The target is a bacterial glycine cleavage system H protein, the lipoyl-bearing carrier of that system.

Target sequence: MGEITFVRSCVLAPGLFYKIEEHLWLRPEADGSITLGYTDVAQTTAGRILVVSFRPVGARYKKGKTIAIVESGKWLGPLRAPMDGTLVAANEILLADAGLVNRSPYKKGWIVRFKPDELDLTGFVSVEDAAQEYENFMERRNLDDCIHCEGYEFPDD

Starting design, a 63-residue minibinder: MKYYYEVKYKKKGEEAYKLRKAFFEKEAKEAMEYFYQSIPEIDDDEDVEDIYLEQKETPEELR

Predicted starting complex, target first:
């Protein structure tokens, strides 16, 4: 249905919801879970991702609790539960190859899968609104483009 | 020093991040430890929405 959206050279995948302030994308899954990851803008601004660590899979977390931590050479920050629920999967491939967050942010670079108690998209916006928010963000931060190094995987690849 | 580190946080309802603590380039390990030690405190603080650590370039005139 949807095509890739571009903000300058940066991409936003179709079919996702976005929380731009946290650079977070959210994909609802058919089984009622949600997959969470970071955007193309995030992987660009953070630089090369070196470590991803996870809180225990199978445990419950309230909204706002840390469920993963992402570290690059110049950035270290939490991925926080976007709503109350259970952490049901961690992308353990990232333990051996954290750079997939940079090279494949919307596909192989997903971070966690979470099962919400109730789906609550408060604070998330559609791709069209996210594109406008990112245009404003990039202007404010004087960010001209995204970086797509060799092997970068676009959402439709 | 060419770089320094900042741990920054944002309160709920506010748009701007604020400086929580800064570290010299040689204190990179201390900055990381401070960030990790802050996670449980911030997770329990209903007023704090986000926290992160960032490496910043020292302005050239101050290097």
């Amino acid at each position: 249905m949807g095509e890739i959206t571009f903000v300058r050279s940066c991409v936003l995948a179709p079919g996702l919801f976005y929380k731009i302030e946290e650079h977070l994308w959210l994909r609802p899954e058919a089984d009622g879970s949600i997959t969470l990851g970071y955007t193309d803008v995030a992987q660009t601004t953070a630089g090369r991702i070196l470590v991803v660590s996870f809180r225990p899979v199978g445990a419950r977390y309230k909204k706002g609790k840390t469920i993963a931590i992402v570290e690059s050479g110049k950035w270290l920050g939490p991925l926080r539960a976007p709503m109350d629920g259970t952490l049901v999967a961690a992308n353990e491939i990232l333990l051996a190859d954290a750079g997939l967050v940079n090279r494949s942010p919307y596909k192989k670079g997903w971070i966690v899968r979470f099962k919400p108690d109730e789906l609550d998209l408060t604070g998330f916006v559609s791709v069209e609104d996210a594109a406008q928010e990112y245009e404003n963000f990039m202007e404010r931060r004087n960010l001209d483009d995204c970086i797509h190094c060799e092997g970068y995987e676009f959402p439709d690849d | 020093m060419k770089y320094y580190y900042e741990v920054k946080y944002k309160k709920k309802g506010e748009e701007a991040y604020k400086l929580r603590k800064a570290f010299f380039e040689k204190e990179a390990k201390e900055a990381m430890e401070y960030f990790y030690q802050s996670i449980p405190e911030i997770d329990d603080d209903e007023d704090v929405e986000d926290i992160y650590l960032e490496q910043k370039e020292t302005p050239e005139e101050l290097r």

The site consists of strand residues of the target, including Ile69, Trp75 through Pro78, and Arg80, bordered by the loop residues Lys65, Thr66 and Lys74. The binder lays its first helix across this surface and pairs its third strand with the target backbone. All structures and outcomes here are computed rather than measured, so real binding may differ. Each substitution is made on the running best, initially the starting design.

## Round 1: Y52T

With Y52T, predicted affinity for the target falls sharply. The binder's Tyr52, on the third strand, rests against target Trp75, and with threonine there the binder has no reliable placement. A short, branched side chain probably cannot cover the indole as a ring does.

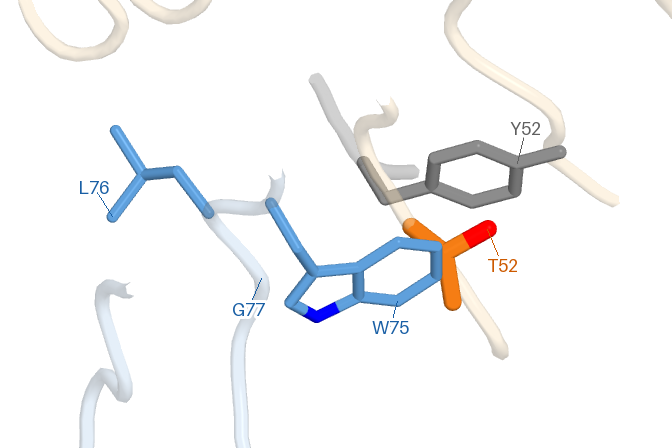
Y52T laid onto the earlier pose, with the old side chain in gray, the new one in orange, and target Trp75, Leu76 and Gly77 in blue. Dashes in these pictures mark polar contacts in a single prediction; the discussion ignores those that don't recur across predictions.

## Round 2: Y52W

Relative to the running best, Y52W makes the modelled interaction much weaker. Tryptophan offers target Trp75 a larger aromatic face than tyrosine does, yet no convincing complex forms. Aromatic character alone seems insufficient, and the fused rings may be too bulky here. The binder keeps Tyr52.

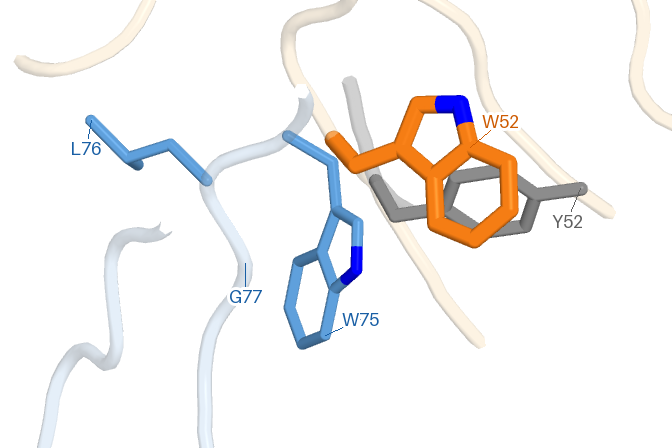
Y52W beside target Trp75, Leu76 and Gly77.

## Round 3: E49Q

The substitution under evaluation is E49Q, and the result is predicted to bind about as tightly as the running best. The binder's Glu49, on the third strand, hydrogen bonds to target Arg80 through its backbone, which glutamine does equally well. Elsewhere, binder Asp43 trades a backbone hydrogen bond to target Lys65 for a salt bridge with target Arg80, and binder Ile51 meets target Pro78. These changes appear to balance, and E49Q is not kept.

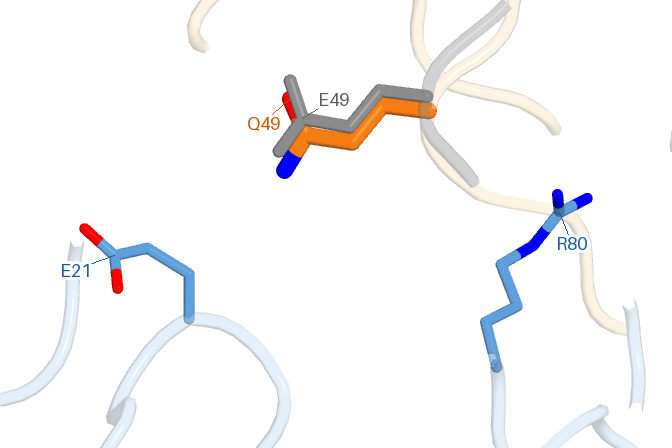
E49Q with target Glu21 and Arg80.

## Round 4: I39S

For the I39S variant, binding is expected to deteriorate severely. Ile39 projects from the binder's helix onto target Thr66, whereas the serine variant cannot be docked with any confidence. Serine is small and polar and a poorer helix former, so it may cost both buried surface and helical stability. Isoleucine stays.

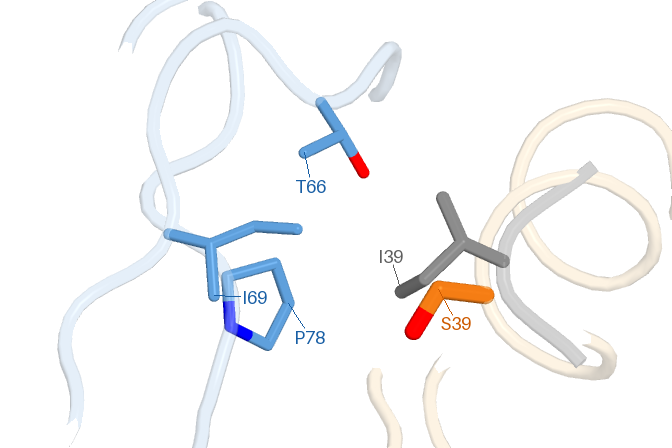
I39S laid onto the earlier pose, with target Thr66, Ile69 and Pro78.

## Round 5: M32K

Versus the running best, M32K is predicted to bind better. Met32, on the binder's helix, only grazes target Glu71 and Leu76. Lysine lies against both and forms a salt bridge with the glutamate. The likely benefit is that it suits a mixed surface, offering methylene groups to the leucine and a positive tip to the acid. M32K is carried forward.

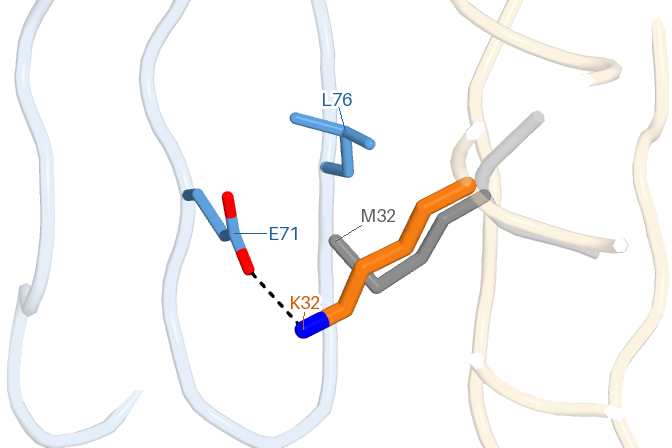
M32K beside target Glu71 and Leu76.

## Round 6: Q55R

With Q55R in place, the target is expected to be held more tightly. Glutamine and arginine at this position on the binder's third strand both lean on target Lys74 and share a main-chain hydrogen bond with it. The only other change is that binder Asp43 loses its packing against target Thr66, so the contacts do not explain the gain. Q55R joins M32K in the running best.

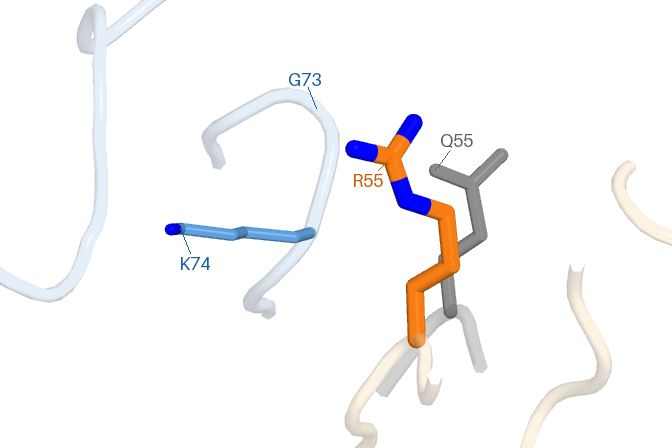
Q55R with target Gly73 and Lys74.

## Round 7: Y36L

In the case of Y36L, computed affinity decreases. The binder's helical Tyr36 covers target Ile69 and Leu76, while leucine just brushes the isoleucine. Binder Asp43 regains its packing against target Thr66, without making up the difference. Leucine is hydrophobic but apparently lacks tyrosine's reach across this patch, and it is set aside.

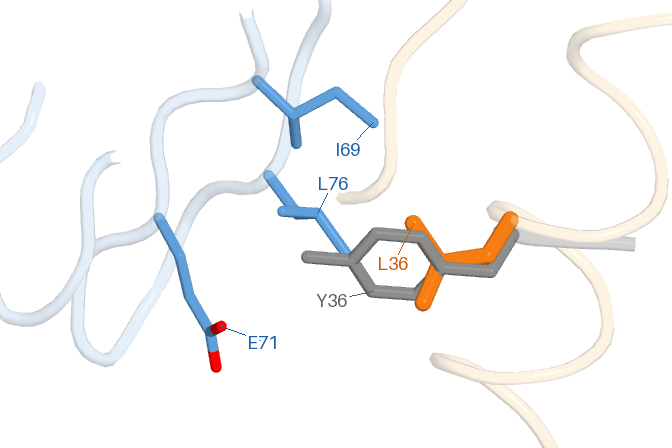
Y36L near target Ile69, Glu71 and Leu76.

## Round 8: Y52F

Compared with the running best, Y52F leaves the predicted interaction about as strong. Phenylalanine sits against target Trp75 just as tyrosine does, so the hydroxyl seems dispensable. Taken with threonine and tryptophan, this suggests that the strand position favors a single six-membered ring. With no clear gain, the binder retains Tyr52.

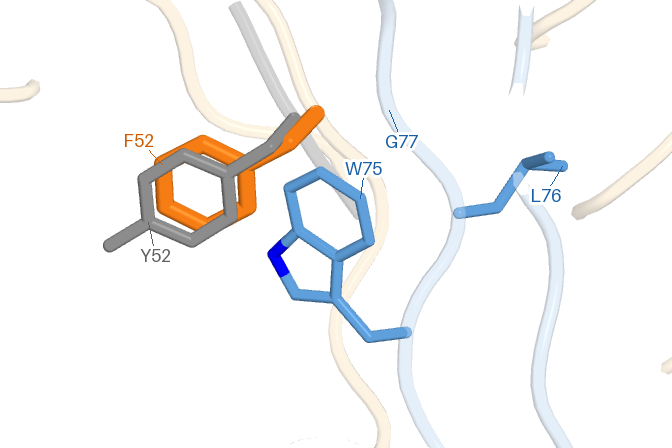
Y52F beside target Trp75, Leu76 and Gly77.

## Round 9: D50P

This round evaluates D50P, which is modelled as a far looser binder than the running best. Asp50, on the binder's third strand, forms a salt bridge with target Arg80. Proline still touches the arginine but has no charge to offer it.

The neighboring binder Glu49 also loses its backbone hydrogen bond to that arginine, and binder Phe35 leaves target Pro78. New packing by binder Ile39, Tyr52 and Glu54 does not compensate. The missing charge is a plausible cause, perhaps compounded by proline distorting the strand. D50P is dropped.

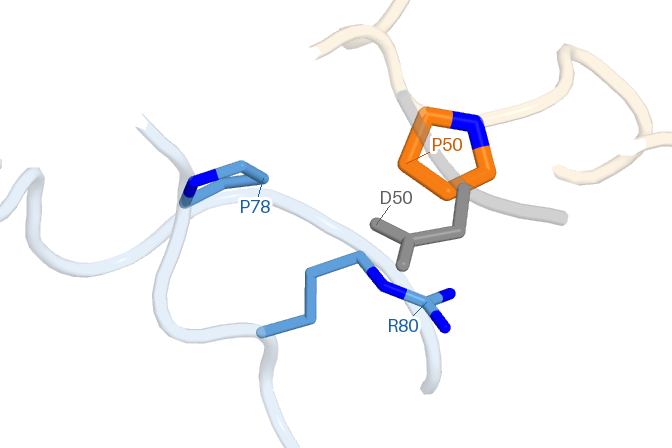
D50P with target Pro78 and Arg80.

## Round 10: D43L

For D43L, predicted binding deteriorates greatly. Asp43, at the end of the binder's helix, anchors a polar network on the target: a salt bridge to Arg55, packing and a backbone hydrogen bond with Lys65, and hydrogen bonds to the side chain and backbone of Thr66.

Leucine replaces all this with packing against target Thr66 and Ile69. The binder shifts, and its Lys32 no longer lies against target Glu71. Nonpolar contact seems a poor exchange for a well-placed carboxylate, and aspartate stays.

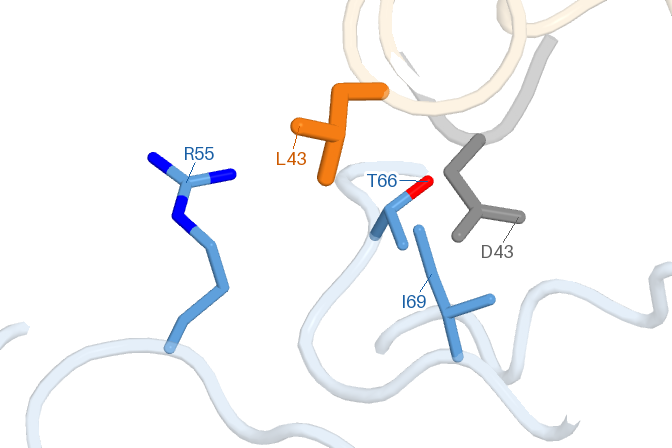
D43L, with the old binder laid onto the new pose, near target Arg55, Thr66 and Ile69.

## Round 11: F35E

Against the running best, F35E is predicted to bind far worse. Phe35 extends from the binder's helix over target Leu76, Gly77 and Pro78, and with glutamate no dependable binding arrangement emerges. Glycine's lack of a side chain leaves room for a flat ring, whereas a carboxylate there would probably shed water without finding a partner. The substitution is not kept.

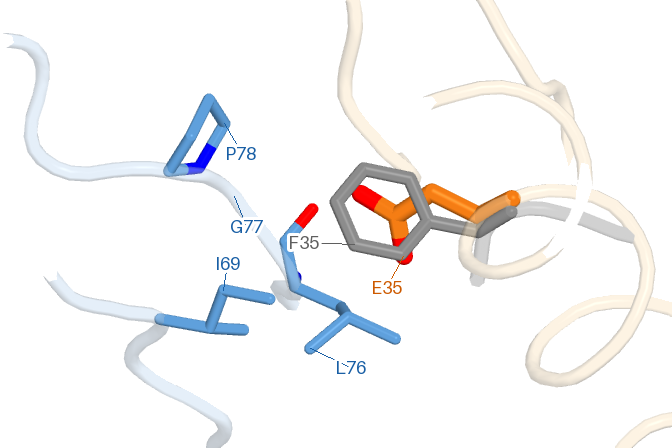
F35E laid onto the earlier pose, with target Ile69, Leu76, Gly77 and Pro78.

## Round 12: Y36F

Should Y36F be adopted, the target is expected to be held more weakly. Phenylalanine preserves the helix's contacts with target Ile69 and Leu76, but binder Lys32, a turn away, loses its packing against target Glu71. Both leucine and phenylalanine lack the hydroxyl, which may help organize this corner, although it shows no hydrogen bond to the target in the running best. Tyrosine remains.

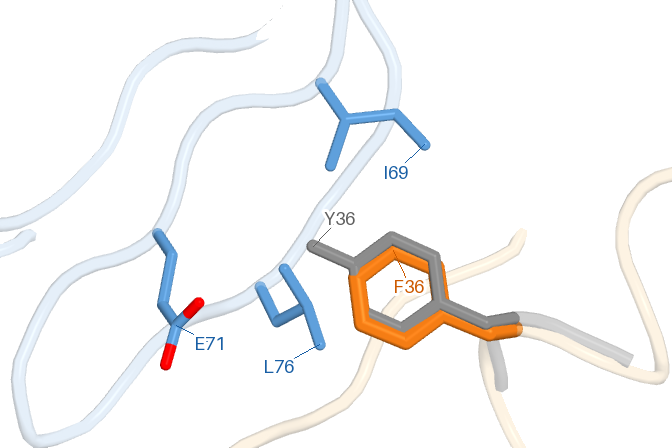
Y36F near target Ile69, Glu71 and Leu76.

## Round 13: D45G

With D45G, predicted affinity rises substantially. Asp45 lies in a binder loop after the helix and has no consistent contact with the target, and glycine only skims target Lys65. Farther off, binder Ile39 gains packing against target Pro78 and binder Glu49 gains a salt bridge with target Arg80, while binder Asp43 loses its packing against target Lys65.

Glycine permits backbone angles that other residues disfavor, so it may let the helix and strand settle more comfortably. D45G is carried forward with M32K and Q55R.

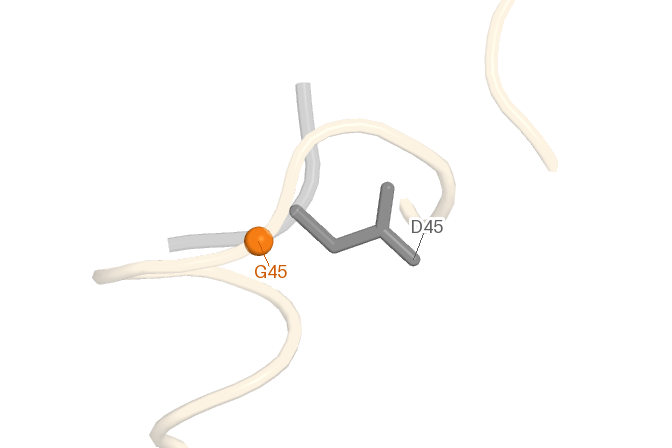
D45G, with no target residue close enough to be drawn.

## Round 14: I42K

Relative to the running best, I42K makes the computed interaction much weaker. Either residue at this position, late in the binder's helix, makes a backbone hydrogen bond to target Lys65. The losses lie elsewhere: binder Phe35 parts from target Ile69, binder Ile39 from target Pro78, and binder Asp43 from its salt bridge with target Arg55. Isoleucine may therefore brace the helix so that its neighbors meet the target. It is retained.

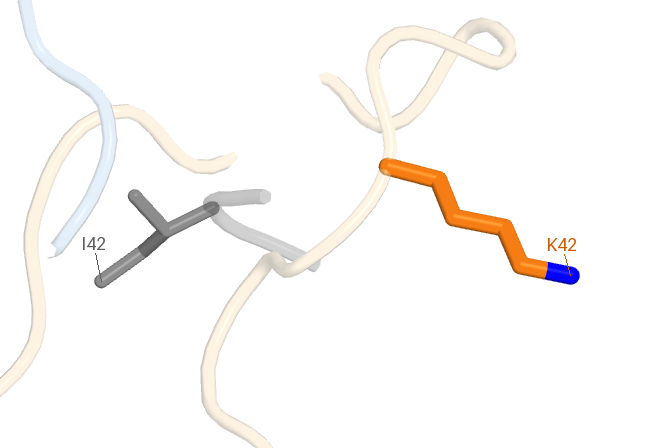
I42K, with the old binder laid onto the new pose and no target residue near enough to be drawn.

## Round 15: K32E

Here K32E is evaluated, and the result is predicted to be a looser binder than the running best. Lysine's packing against target Glu71 and Leu76 disappears along with its salt bridge, and the helix now presents a negative charge close to the target's glutamate. The order of lysine over both methionine and glutamate is consistent with charge pairing. The binder keeps Lys32.

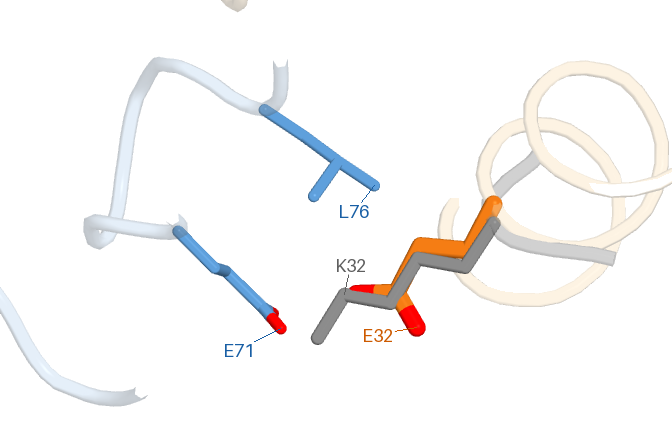
K32E beside target Glu71 and Leu76.

## Round 16: Y52I

For the Y52I variant, modelled binding deteriorates steeply. Isoleucine suits a strand and still touches target Trp75, so the contacts alone do not account for the drop. The series at this position points to shape, since only phenylalanine matches tyrosine and a branched aliphatic group offers no flat face. The running best is unchanged.

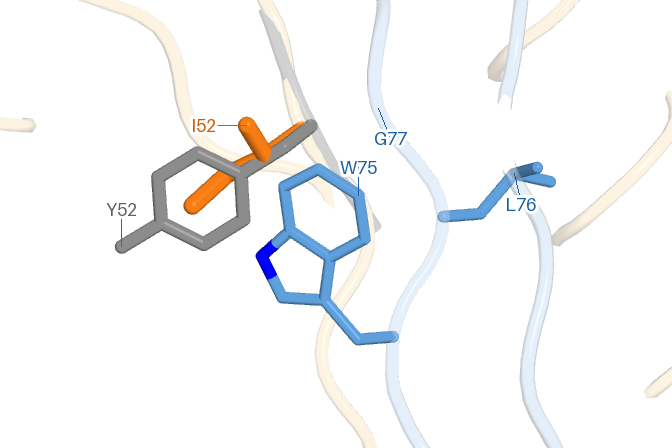
Y52I beside target Trp75, Leu76 and Gly77.

## Round 17: D50V

Versus the running best, D50V is expected to bind much worse. The binder's Asp50 both lies against target Arg80 and pairs with its charge, while the valine variant finds no well-defined position on the target. Valine, unlike proline, is at home in a strand, so the lost carboxylate is the simplest explanation for both results. Aspartate is kept.

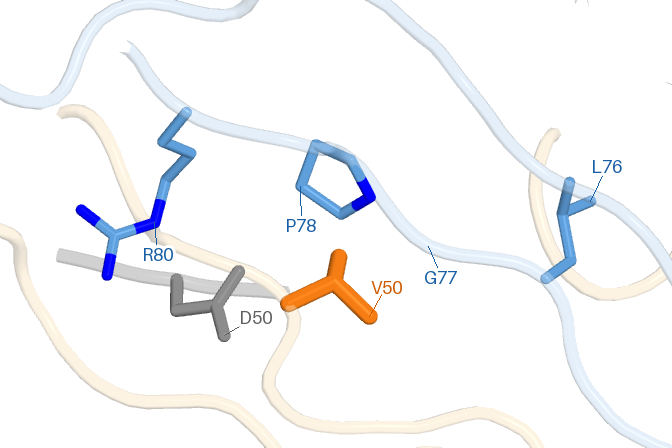
D50V laid onto the earlier pose, with target Leu76, Gly77, Pro78 and Arg80.

## Round 18: F35V

If F35V is adopted, the predicted hold on the target weakens. The binder's Phe35 spans target Ile69, Leu76, Gly77 and Pro78, of which valine reaches only the leucine. Along the helix, binder Tyr36 gains packing and a hydrogen bond with target Glu71, and binder Ile39 meets target Thr66. These contacts and valine's nonpolar character may explain why the loss is milder than with glutamate. F35V is not carried forward.

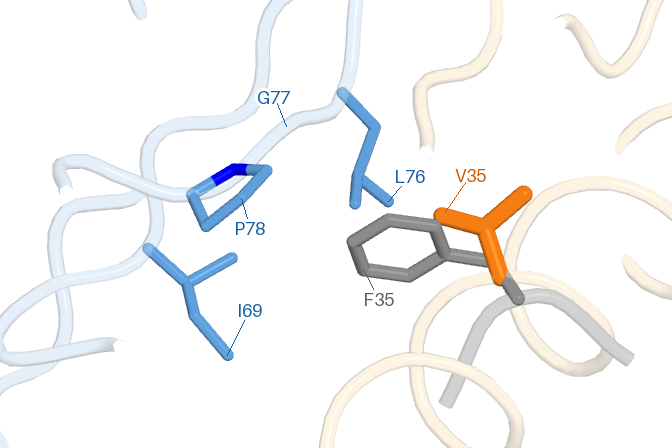
F35V with target Ile69, Leu76, Gly77 and Pro78.

## The best design and what the target wants

The best design of the series combines M32K, Q55R and D45G. It is predicted to bind far better than the start, and its interface is modelled with confidence.

Final sequence: MKYYYEVKYKKKGEEAYKLRKAFFEKEAKEAKEYFYQSIPEIDDGEDVEDIYLERKETPEELR

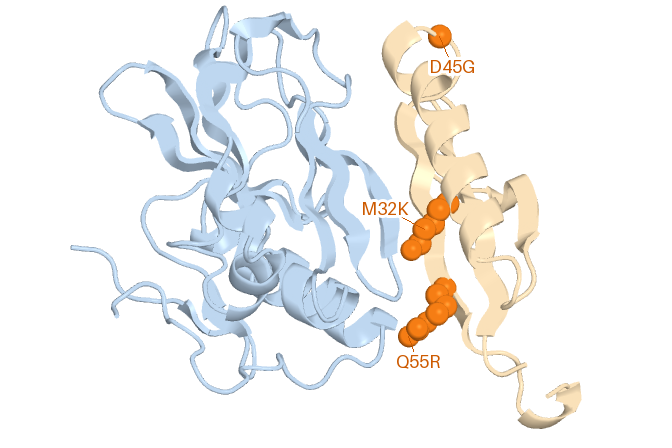
The whole final complex, with the target in pale blue, the binder in pale orange, and the side chains that differ from the start as orange spheres.

On the binder's helix, the predictions favor a nonpolar center with charged ends. The center needs phenylalanine at 35 over target Ile69 and Leu76 through Pro78, tyrosine at 36 against target Ile69 and Leu76, and a hydrophobic residue such as isoleucine at 39. At one end, lysine at 32 pairs with target Glu71. At the other, aspartate at 43 engages target Arg55, Lys65 and Thr66.

On the binder's third strand, they favor backbone pairing from positions 53 and 55 to target Leu76 and Lys74, with arginine preferred to glutamine at 55. Position 52 takes tyrosine or phenylalanine against target Trp75, and position 50 takes aspartate against target Arg80. The charge at binder position 49 appears less important, though it is tested only in the starting design. Isoleucine at 42 and glycine at 45 seem to help indirectly, by positioning other binder residues.

The predictions disfavor an acid at binder position 32, a charged or smaller residue at 35, leucine or phenylalanine at 36, a small polar residue at 39, lysine at 42, removal of the carboxylate at 43 or 50, and a branched or oversized side chain at 52.